User: How does a nanobody grip a site where oily side chains lie among charged and polar ones? The target is a bacterial DUF370 domain-containing protein.

Target: MPAPAVLNVGFYNFVMTDKIVALCSSESAPMRRLVQNLRKEGAVIDATQGRRTKSIIFTSGSQIVLSAISQETLAKRLAAQDGGIGPSTVELEAAEDEMEADEE

Starting nanobody: EVQLLESGGGLVQPGGSLRLSCAASGRISNVLAMAWFRQAPGKERELVSEIIKGRYIFYADSVKGRFTISRDNSKNTLYLQMNSLKPEDTAVYYCNALIYIDLSHYEYWGQGTLVTVSS

In silico complex, binder last:
């Protein structure tokens, strides 16, 4: 019950928490193949803004969401009451560090 | 733990049909995808068909229109209906599942079932 209503998945893109089925790492061959196939169906929401995909969010709806934030960091945001929306120095710094680390 | 067991392989003439089955047992919740792969002698294993999220179905170009993948959720069984079989379909066919458990995903493989298409 105390889960936040939305999850910040990067660059202020938000996913409704009650629609999340799975948070998965993007680093496996079966995940890469799955994403490639779903792109052919238009079933991918890309929230990476061109940065390296680190996680895949499976929703109860028709689409998946790609994020440049790791599944570990997203899980921490789900445990927090604000889902990464409000001021949390530790979570804001972690999200900014991950985005900066993905930039060249 | 999840186990996958294929059946239904065998010897068939060109133009014939076979139906492969893959029975899944164990903790089968949050199945992200299930698929059939095949490996012919001297070739790399290749994707034949895949069901993603129980709704998106994909086929390799070489089998499109001849093979039909389906899943019976009540029996946790994946099927591959193979029609108009050709000698180049000769291979060991493997069942594959990608399953989400406890914030992780895991890939499982069956042992394979041999399909031989020859006159």
């Amino acid at each position: 019950m105390p889960a936040p209503a939305v999850l910040n998945v990067g660059f202020y893109n938000f996913v409704m928490t009650d629609k999340i089925v799975a948070l998965c790492s993007s680093e496996s061959a079966p995940m890469r193949r799955l994403v490639q196939n779903l792109r052919k169906e238009g079933a991918v929401i890309d929230a990476t803004q061109g940065r390296r995909t680190k996680s895949i969010i499976f929703t109860s709806g028709s689409q998946i969401v790609l994020s440049a934030i790791s599944q570990e960091t997203l899980a921490k945001r789900l445990a927090a009451q604000d889902g990464g929306i409000g001021p949390s120095t530790v979570e804001l710094e972690a999200a900014e560090d991950e985005m900066e680390a993905d930039e060249e | 733990e999840v186990q996958l067991l294929e059946s239904g392989g065998g010897l068939v003439q060109p133009g014939g049909s076979l139906r492969l089955s893959c029975a899944a047992s164990g903790r089968i919740s949050n199945v992200l995808a299930m698929a059939w792969f095949r490996q012919a002698p001297g070739k790399e294993r290749e994707l034949v068909s895949e069901i993603i999220k129980g709704r998106y179905i994909f086929y390799a170009d070489s089998v499109k229109g001849r093979f039909t993948i389906s899943r019976d959720n009540s029996k946790n069984t994946l099927y591959l209906q193979m029609n108009s079989l050709k000698p180049e379909d000769t291979a060991v066919y493997y069942c594959n599942a990608l399953i989400y458990i406890d914030l992780s995903h895991y890939e499982y493989w069956g042992q394979g079932t041999l399909v031989t298409v020859s006159s």

Model: It has to cover the oily surface while leaving buried polar groups with partners. The structures here are computed, so every effect on binding is a prediction rather than a measurement. Numbering runs sequentially along each chain, not by an antibody scheme. Each trial edits the best design so far, the parent sequence.

User: What does Asn30Ser/Leu32Tyr/Arg55Tyr do? Binder Asn30 grazes target Val21, while Leu32 and Arg55 rest against target Phe58 and Ser62, respectively.

Model: Predicted binding is much weaker, and no reliable complex emerges. Two bulky rings may crowd the interface, but their effects can't be separated.

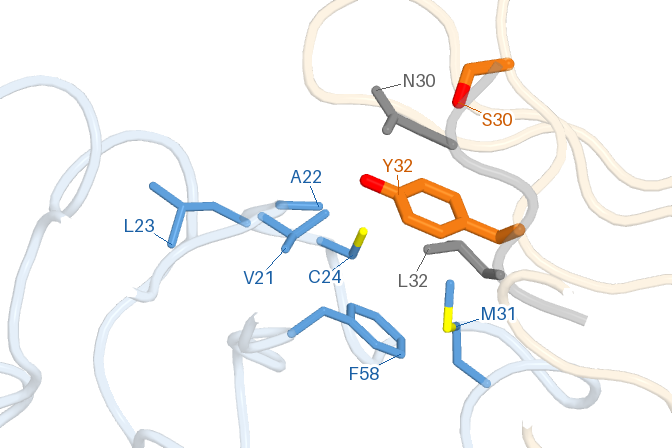
Leu32Tyr and Asn30Ser near target Val21, Met31 and Phe58, with old side chains gray, new ones orange and target residues blue. These views use one predicted model apiece and draw its polar contacts as dashes; the text goes by what most predictions agree on, which may be fewer bonds.

User: And Ile52Val/Arg55Tyr/Tyr100Arg? Binder Ile52 touches target Leu34 and Leu38, and Arg55 meets Ser62. Tyr100 covers target Ala22, Leu23 and Cys24, hydrogen-bonding to the Leu23 backbone.

Model: This variant is far less likely to bind, by the model, and has no dependable placement. Putting a charge on that nonpolar strand is one plausible cost.

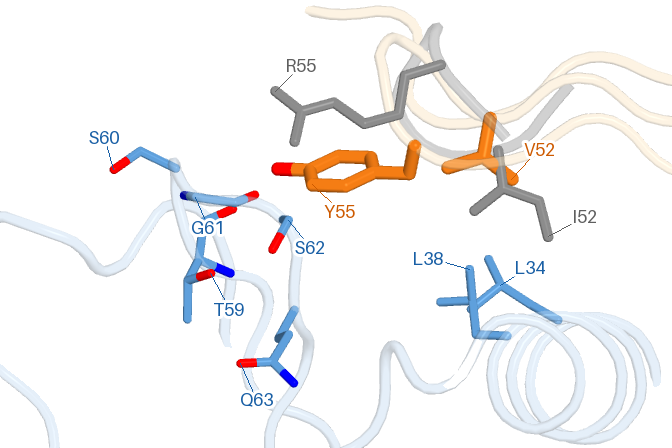
Arg55Tyr and Ile52Val beside target Leu34, Leu38 and Ser62.

User: What about Ala33Gly/Leu98Gln? Binder Ala33 brushes target Leu34, and Leu98 lies against target Pro30 and Met31.

Model: Predicted binding weakens sharply, leaving the pose uncertain. Both edits take nonpolar surface away from the target helix, which may explain it.

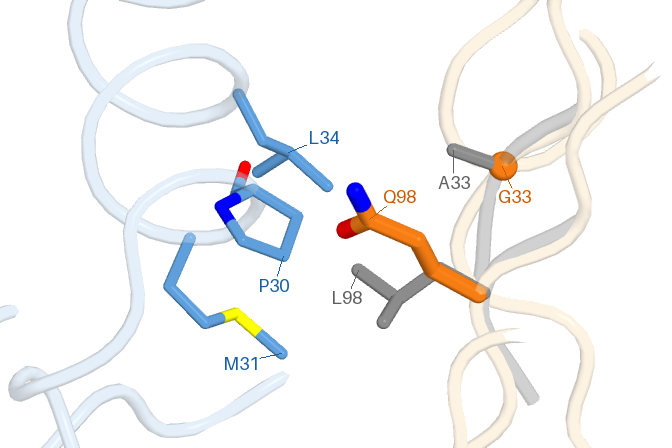
Leu98Gln and Ala33Gly near target Pro30, Met31 and Leu34.

User: Leu32Ile/Leu98Trp/Tyr100Phe changes the binder residues facing target Phe58, Pro30 and Met31, and the Ala22–Cys24 strand. How does it fare?

Model: By the model, it is much less likely to bind. No convincing pose forms. Tryptophan may be too large, though the loss could come from any of the three.

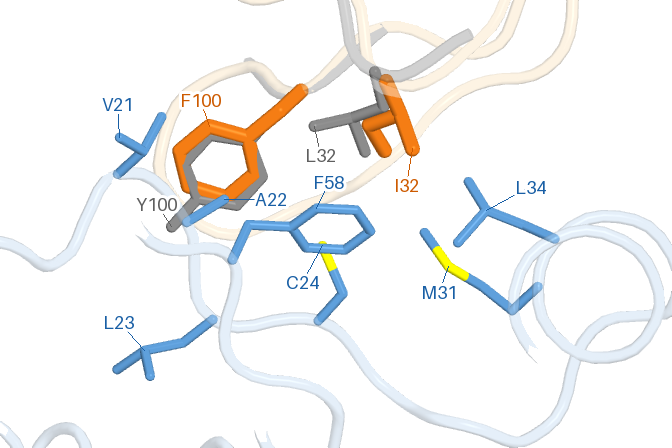
Tyr100Phe and Leu32Ile near target Ala22, Cys24 and Phe58.

User: And Lys53Met/Ser104Asp? Binder Lys53 leans on target Phe58 and hydrogen-bonds to the Thr59 and Gly61 backbone. Binder Ser104 has no lasting contact.

Model: Predicted binding is stronger, and this becomes the parent sequence. Met53 gives up those hydrogen bonds but touches target Phe58 and Ile64, while Asp104 skims target Leu23, Ser25 and Gln71. Binder Leu98 loses target Met31. An uncharged chain probably suits the oily strand surface, though either edit could account for the gain.

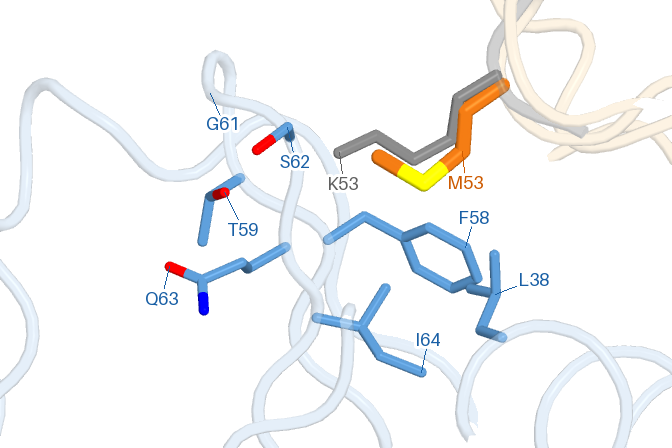
Lys53Met beside target Phe58, Thr59, Gly61 and Ile64.

User: What happens with Glu50Leu/Tyr56Ser? Binder Glu50 forms a salt bridge with target Arg33 and a hydrogen bond with Asn37. Tyr56 contacts target Leu38, Glu41, Ala43 and Ser62, hydrogen-bonding to the Ser62 backbone.

Model: Predicted binding is far weaker, with no trustworthy pose. Leucine can't pair with arginine, and serine can't cover what a ring does, so both may contribute.

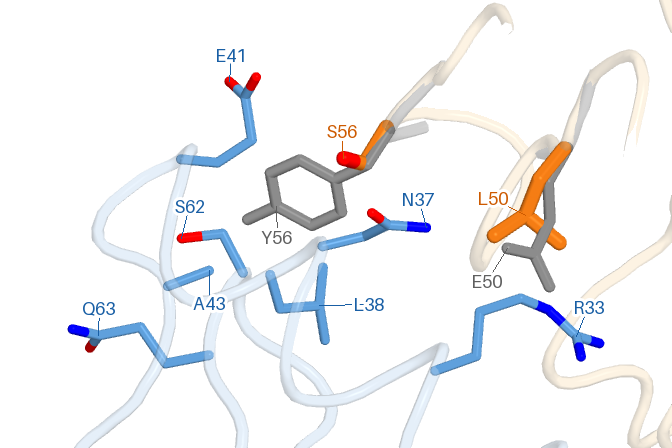
Tyr56Ser and Glu50Leu near target Arg33, Asn37, Leu38 and Ser62.

User: How about Phe58Arg/Tyr100Ile? The binder's own Phe58 lies on target Asn37 and Glu41, and Tyr100 still covers the Ala22–Cys24 strand.

Model: The design is more likely to bind, by the model, so both edits carry forward. Ile100 loses the backbone hydrogen bond and sits against target Cys24 and Phe58. Arg58 keeps target Asn37 but approaches the like-charged Lys40. Binder Asn30, Leu32 and Ile52 gain target Ala22, Met31 and Asn37, respectively. Perhaps compact isoleucine lets the loops settle closer, but its effect isn't isolated.

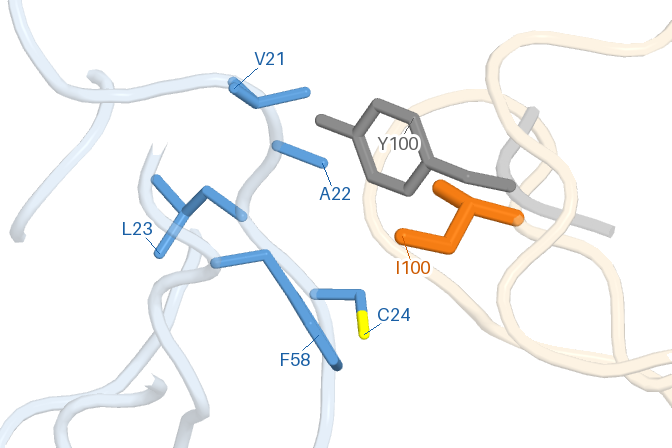
Tyr100Ile beside target Ala22, Leu23, Cys24 and Phe58.

User: And Leu32Ile/Ala33Leu/Arg58Phe? Binder Leu32 now touches target Met31 and Phe58, Ala33 just reaches Leu34, and Arg58 sits by Asn37 and Lys40.

Model: Predicted binding strengthens, making this the parent sequence. Ile32 keeps both partners, Leu33 presses against target Leu34, and the restored binder Phe58 regains target Glu41. Binder Glu50 pairs with target Arg33 and Arg55 hydrogen-bonds to Ser62, although binder Asn30, Ile52 and Met53 each lose a contact. Fuller packing and relief of charge repulsion are both plausible reasons.

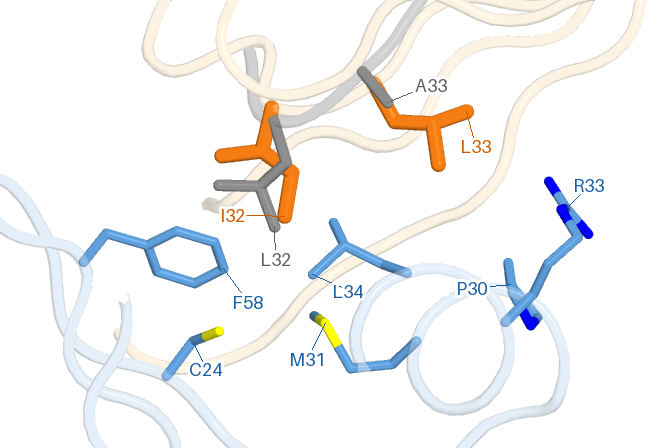
Leu32Ile and Ala33Leu near target Met31, Leu34 and Phe58.

User: What does Met53Leu/Tyr56Asn do? Binder Met53 spans target Phe58, Ser62 and Ile64, and Tyr56 lies between target Leu38 and Ser62.

Model: It is less likely to bind, by the model. Leu53 keeps only target Phe58. Asn56 touches target Leu38 and hydrogen-bonds to Glu41, but neither it nor binder Arg55 holds target Ser62. The new bond apparently can't repay the lost coverage.

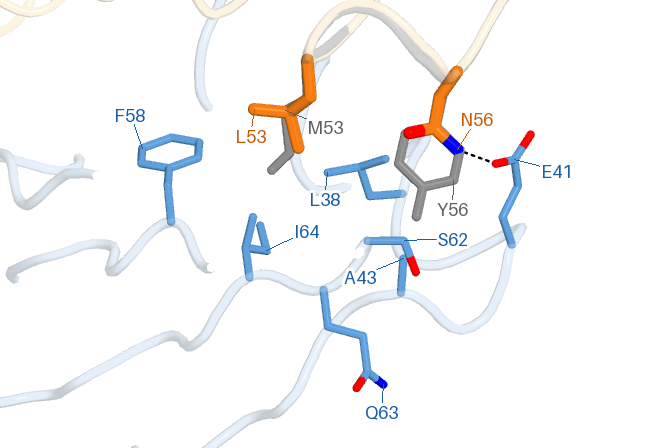
Tyr56Asn and Met53Leu near target Leu38, Glu41, Phe58 and Ser62.

User: And Ile52Glu/Ile100Arg? Binder Ile52 rests on target Leu34 and Leu38, and Ile100 on target Cys24 and Phe58.

Model: Predicted binding falls steeply, and the binder has no clear placement. Both edits put charges against nonpolar surface, where shedding their water is probably costly.

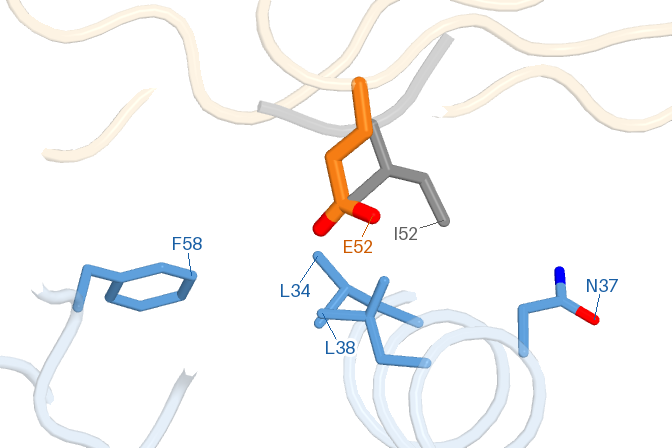
Ile52Glu beside target Leu34, Asn37 and Leu38.

User: What about Glu50Asp/Tyr56Phe? Binder Glu50 bonds to target Arg33 and Asn37, and Tyr56 to the target Ser62 backbone.

Model: Predicted binding is weaker. Asp50 keeps the salt bridge but loses target Asn37, while Phe56 keeps the ring's packing without the backbone bond. This suggests that glutamate's reach, tyrosine's hydroxyl or both matter.

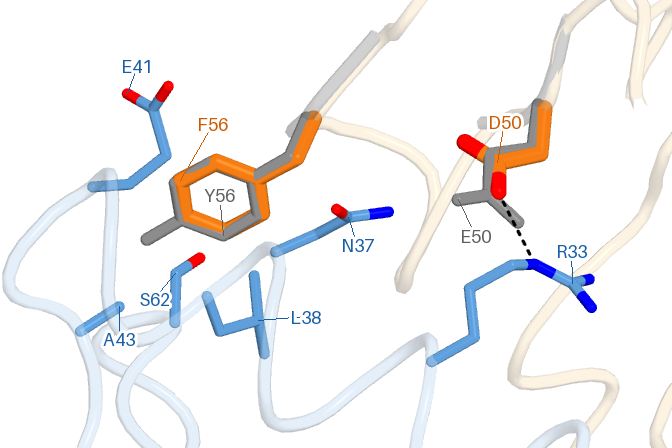
Tyr56Phe and Glu50Asp near target Arg33, Asn37 and Ser62.

User: How does Arg55Asn/Leu103Ile fare? Binder Arg55 hydrogen-bonds to target Ser62. Leu103 nestles against target Leu23, Gln71 and Ala75, with a backbone-to-backbone bond to Ser25.

Model: By the model, it is far less likely to bind. Asn55 scarcely reaches target Ser62, and Ile103 shifts to target Gln71 and Glu72, losing the backbone bond. Binder Ile100 gains target Ala22, but Ile32 loses Met31 and His105 loses Ser26. Branching beside the backbone may displace the CDR3 loop, though shortening binder residue 55 could also contribute.

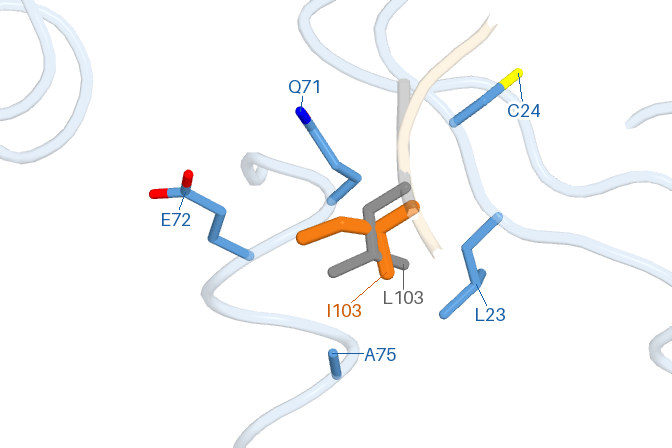
Leu103Ile near target Leu23, Gln71, Glu72 and Ala75.

User: And Leu33Ile/Glu50Gln/Glu107Ser? These binder residues meet target Leu34, the Arg33 and Asn37 pair, and Pro30, respectively.

Model: Predicted binding is much weaker, without a credible pose. Glutamine has glutamate's length but can't form the salt bridge, which is one possible cause among the three edits.

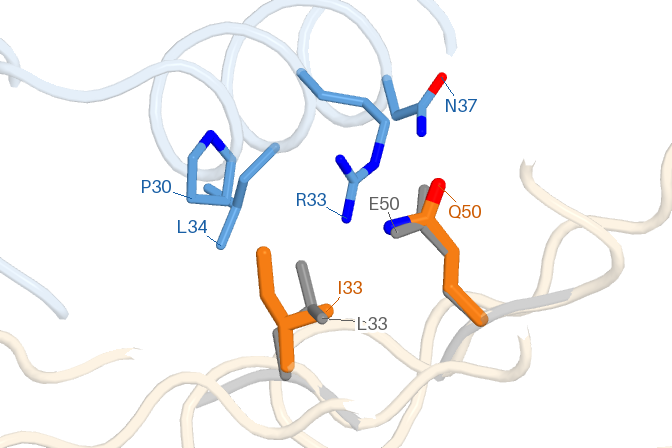
Glu50Gln and Leu33Ile near target Arg33, Leu34 and Asn37.

User: What about Glu50Tyr/Arg55Ile/Tyr56Phe? Binder Glu50 holds target Arg33 and Asn37, while Arg55 and Tyr56 both hydrogen-bond to target Ser62.

Model: The variant is much less likely to bind, by the model, and it docks differently. Tyr50 touches target Leu34 and Leu38 and still bonds to Asn37. Ile55 moves to target Val21, and Phe56 to target Phe58, Ser62 and Ile64. The lost polar pairings may be what fixes the parent sequence's orientation.

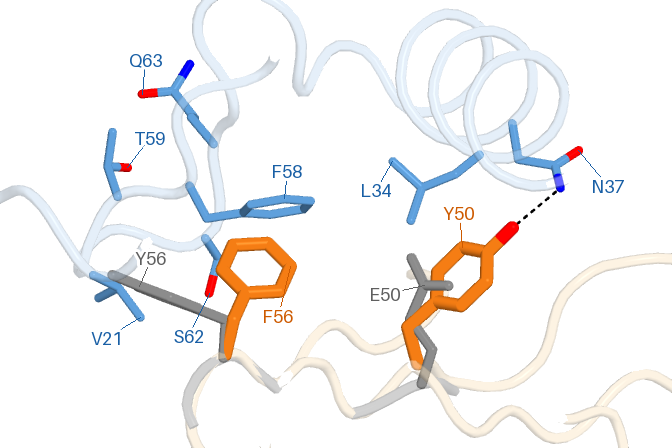
Tyr56Phe and Glu50Tyr near target Leu34, Asn37, Phe58 and Ser62.

User: And Ile32Leu/Glu50Met/Leu103Met? Binder Ile32 touches target Met31 and Phe58, Glu50 pairs with Arg33, and Leu103 sits among Leu23, Gln71 and Ala75.

Model: Predicted binding drops a long way, and no pose is convincing. Leucine at binder position 32 works in earlier modelled complexes, so the lost charge or the change at 103 is more suspect.

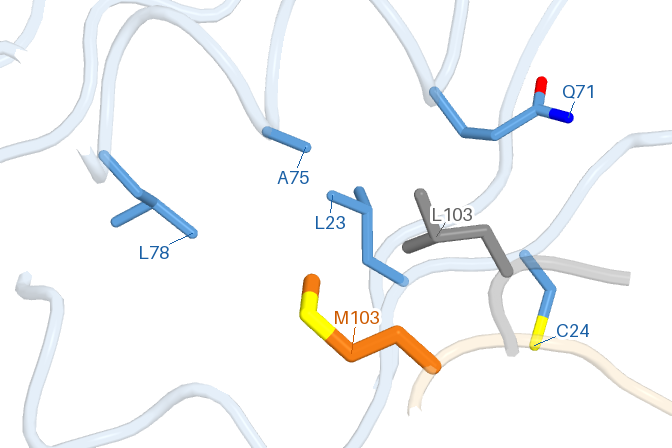
Leu103Met beside target Leu23, Gln71 and Ala75.

User: What does Met53Leu/Leu98Pro do? Binder Met53 contacts target Phe58, Ser62 and Ile64, and Leu98 contacts target Pro30 and Met31.

Model: Predicted binding is far weaker. Pro98 keeps both partners, but Leu53 retains only target Ser62. Binder Arg55 loses target Ser62, and Ile32 loses Met31. Leucine again seems to lack methionine's reach, and proline may strain the binder's backbone, which contacts alone wouldn't reveal.

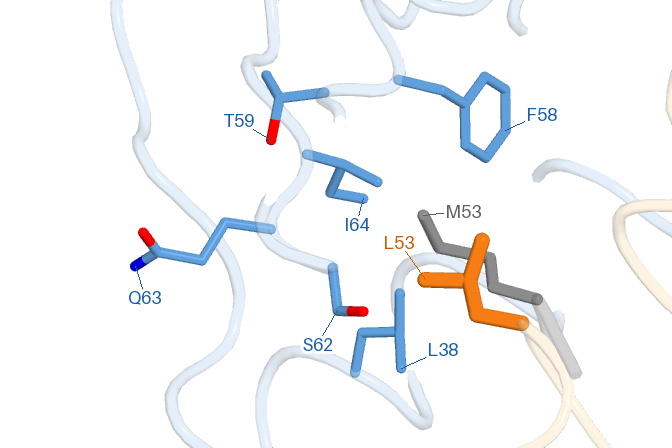
Met53Leu near target Phe58, Ser62 and Ile64.

User: Which design comes out best, and what does this target want?

Model: The best carries Leu32Ile/Ala33Leu/Lys53Met/Tyr100Ile/Ser104Asp. Its modelled interface is confident, and its predicted binding is much stronger than the starting nanobody's.

Final sequence: EVQLLESGGGLVQPGGSLRLSCAASGRISNVILMAWFRQAPGKERELVSEIIMGRYIFYADSVKGRFTISRDNSKNTLYLQMNSLKPEDTAVYYCNALIIIDLDHYEYWGQGTLVTVSS

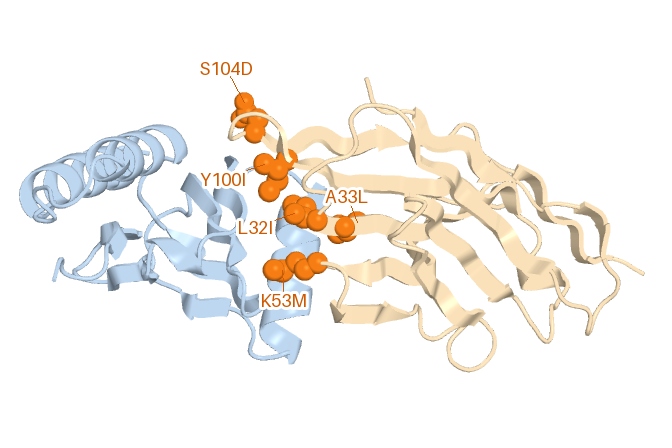
The final complex, with the target pale blue, the binder pale orange and side chains that differ from the start as orange spheres.

Since the edits come in groups, advice on single positions is an inference. The predictions favor an aliphatic core: binder Ile32, Leu33, Ile52, Leu98 and Ile100 over target Cys24, Pro30, Met31, Leu34, Leu38 and Phe58, with flexible Met53 reaching target Ile64.

Around that core, they favor a long acid, binder Glu50, for target Arg33 and Asn37, and binder Arg55 and Tyr56 for hydrogen bonds to target Ser62. The binder's Phe58 ring covers target Asn37 and Glu41. In CDR3, Leu103 fits against target Leu23, Gln71 and Ala75, while Asp104 and His105 hydrogen-bond to target Ser25.

They disfavor charges or bulky rings in the core, leucine at binder position 53, replacing Glu50, Arg55 or Leu103, and stripping Tyr56 of its ring or hydroxyl.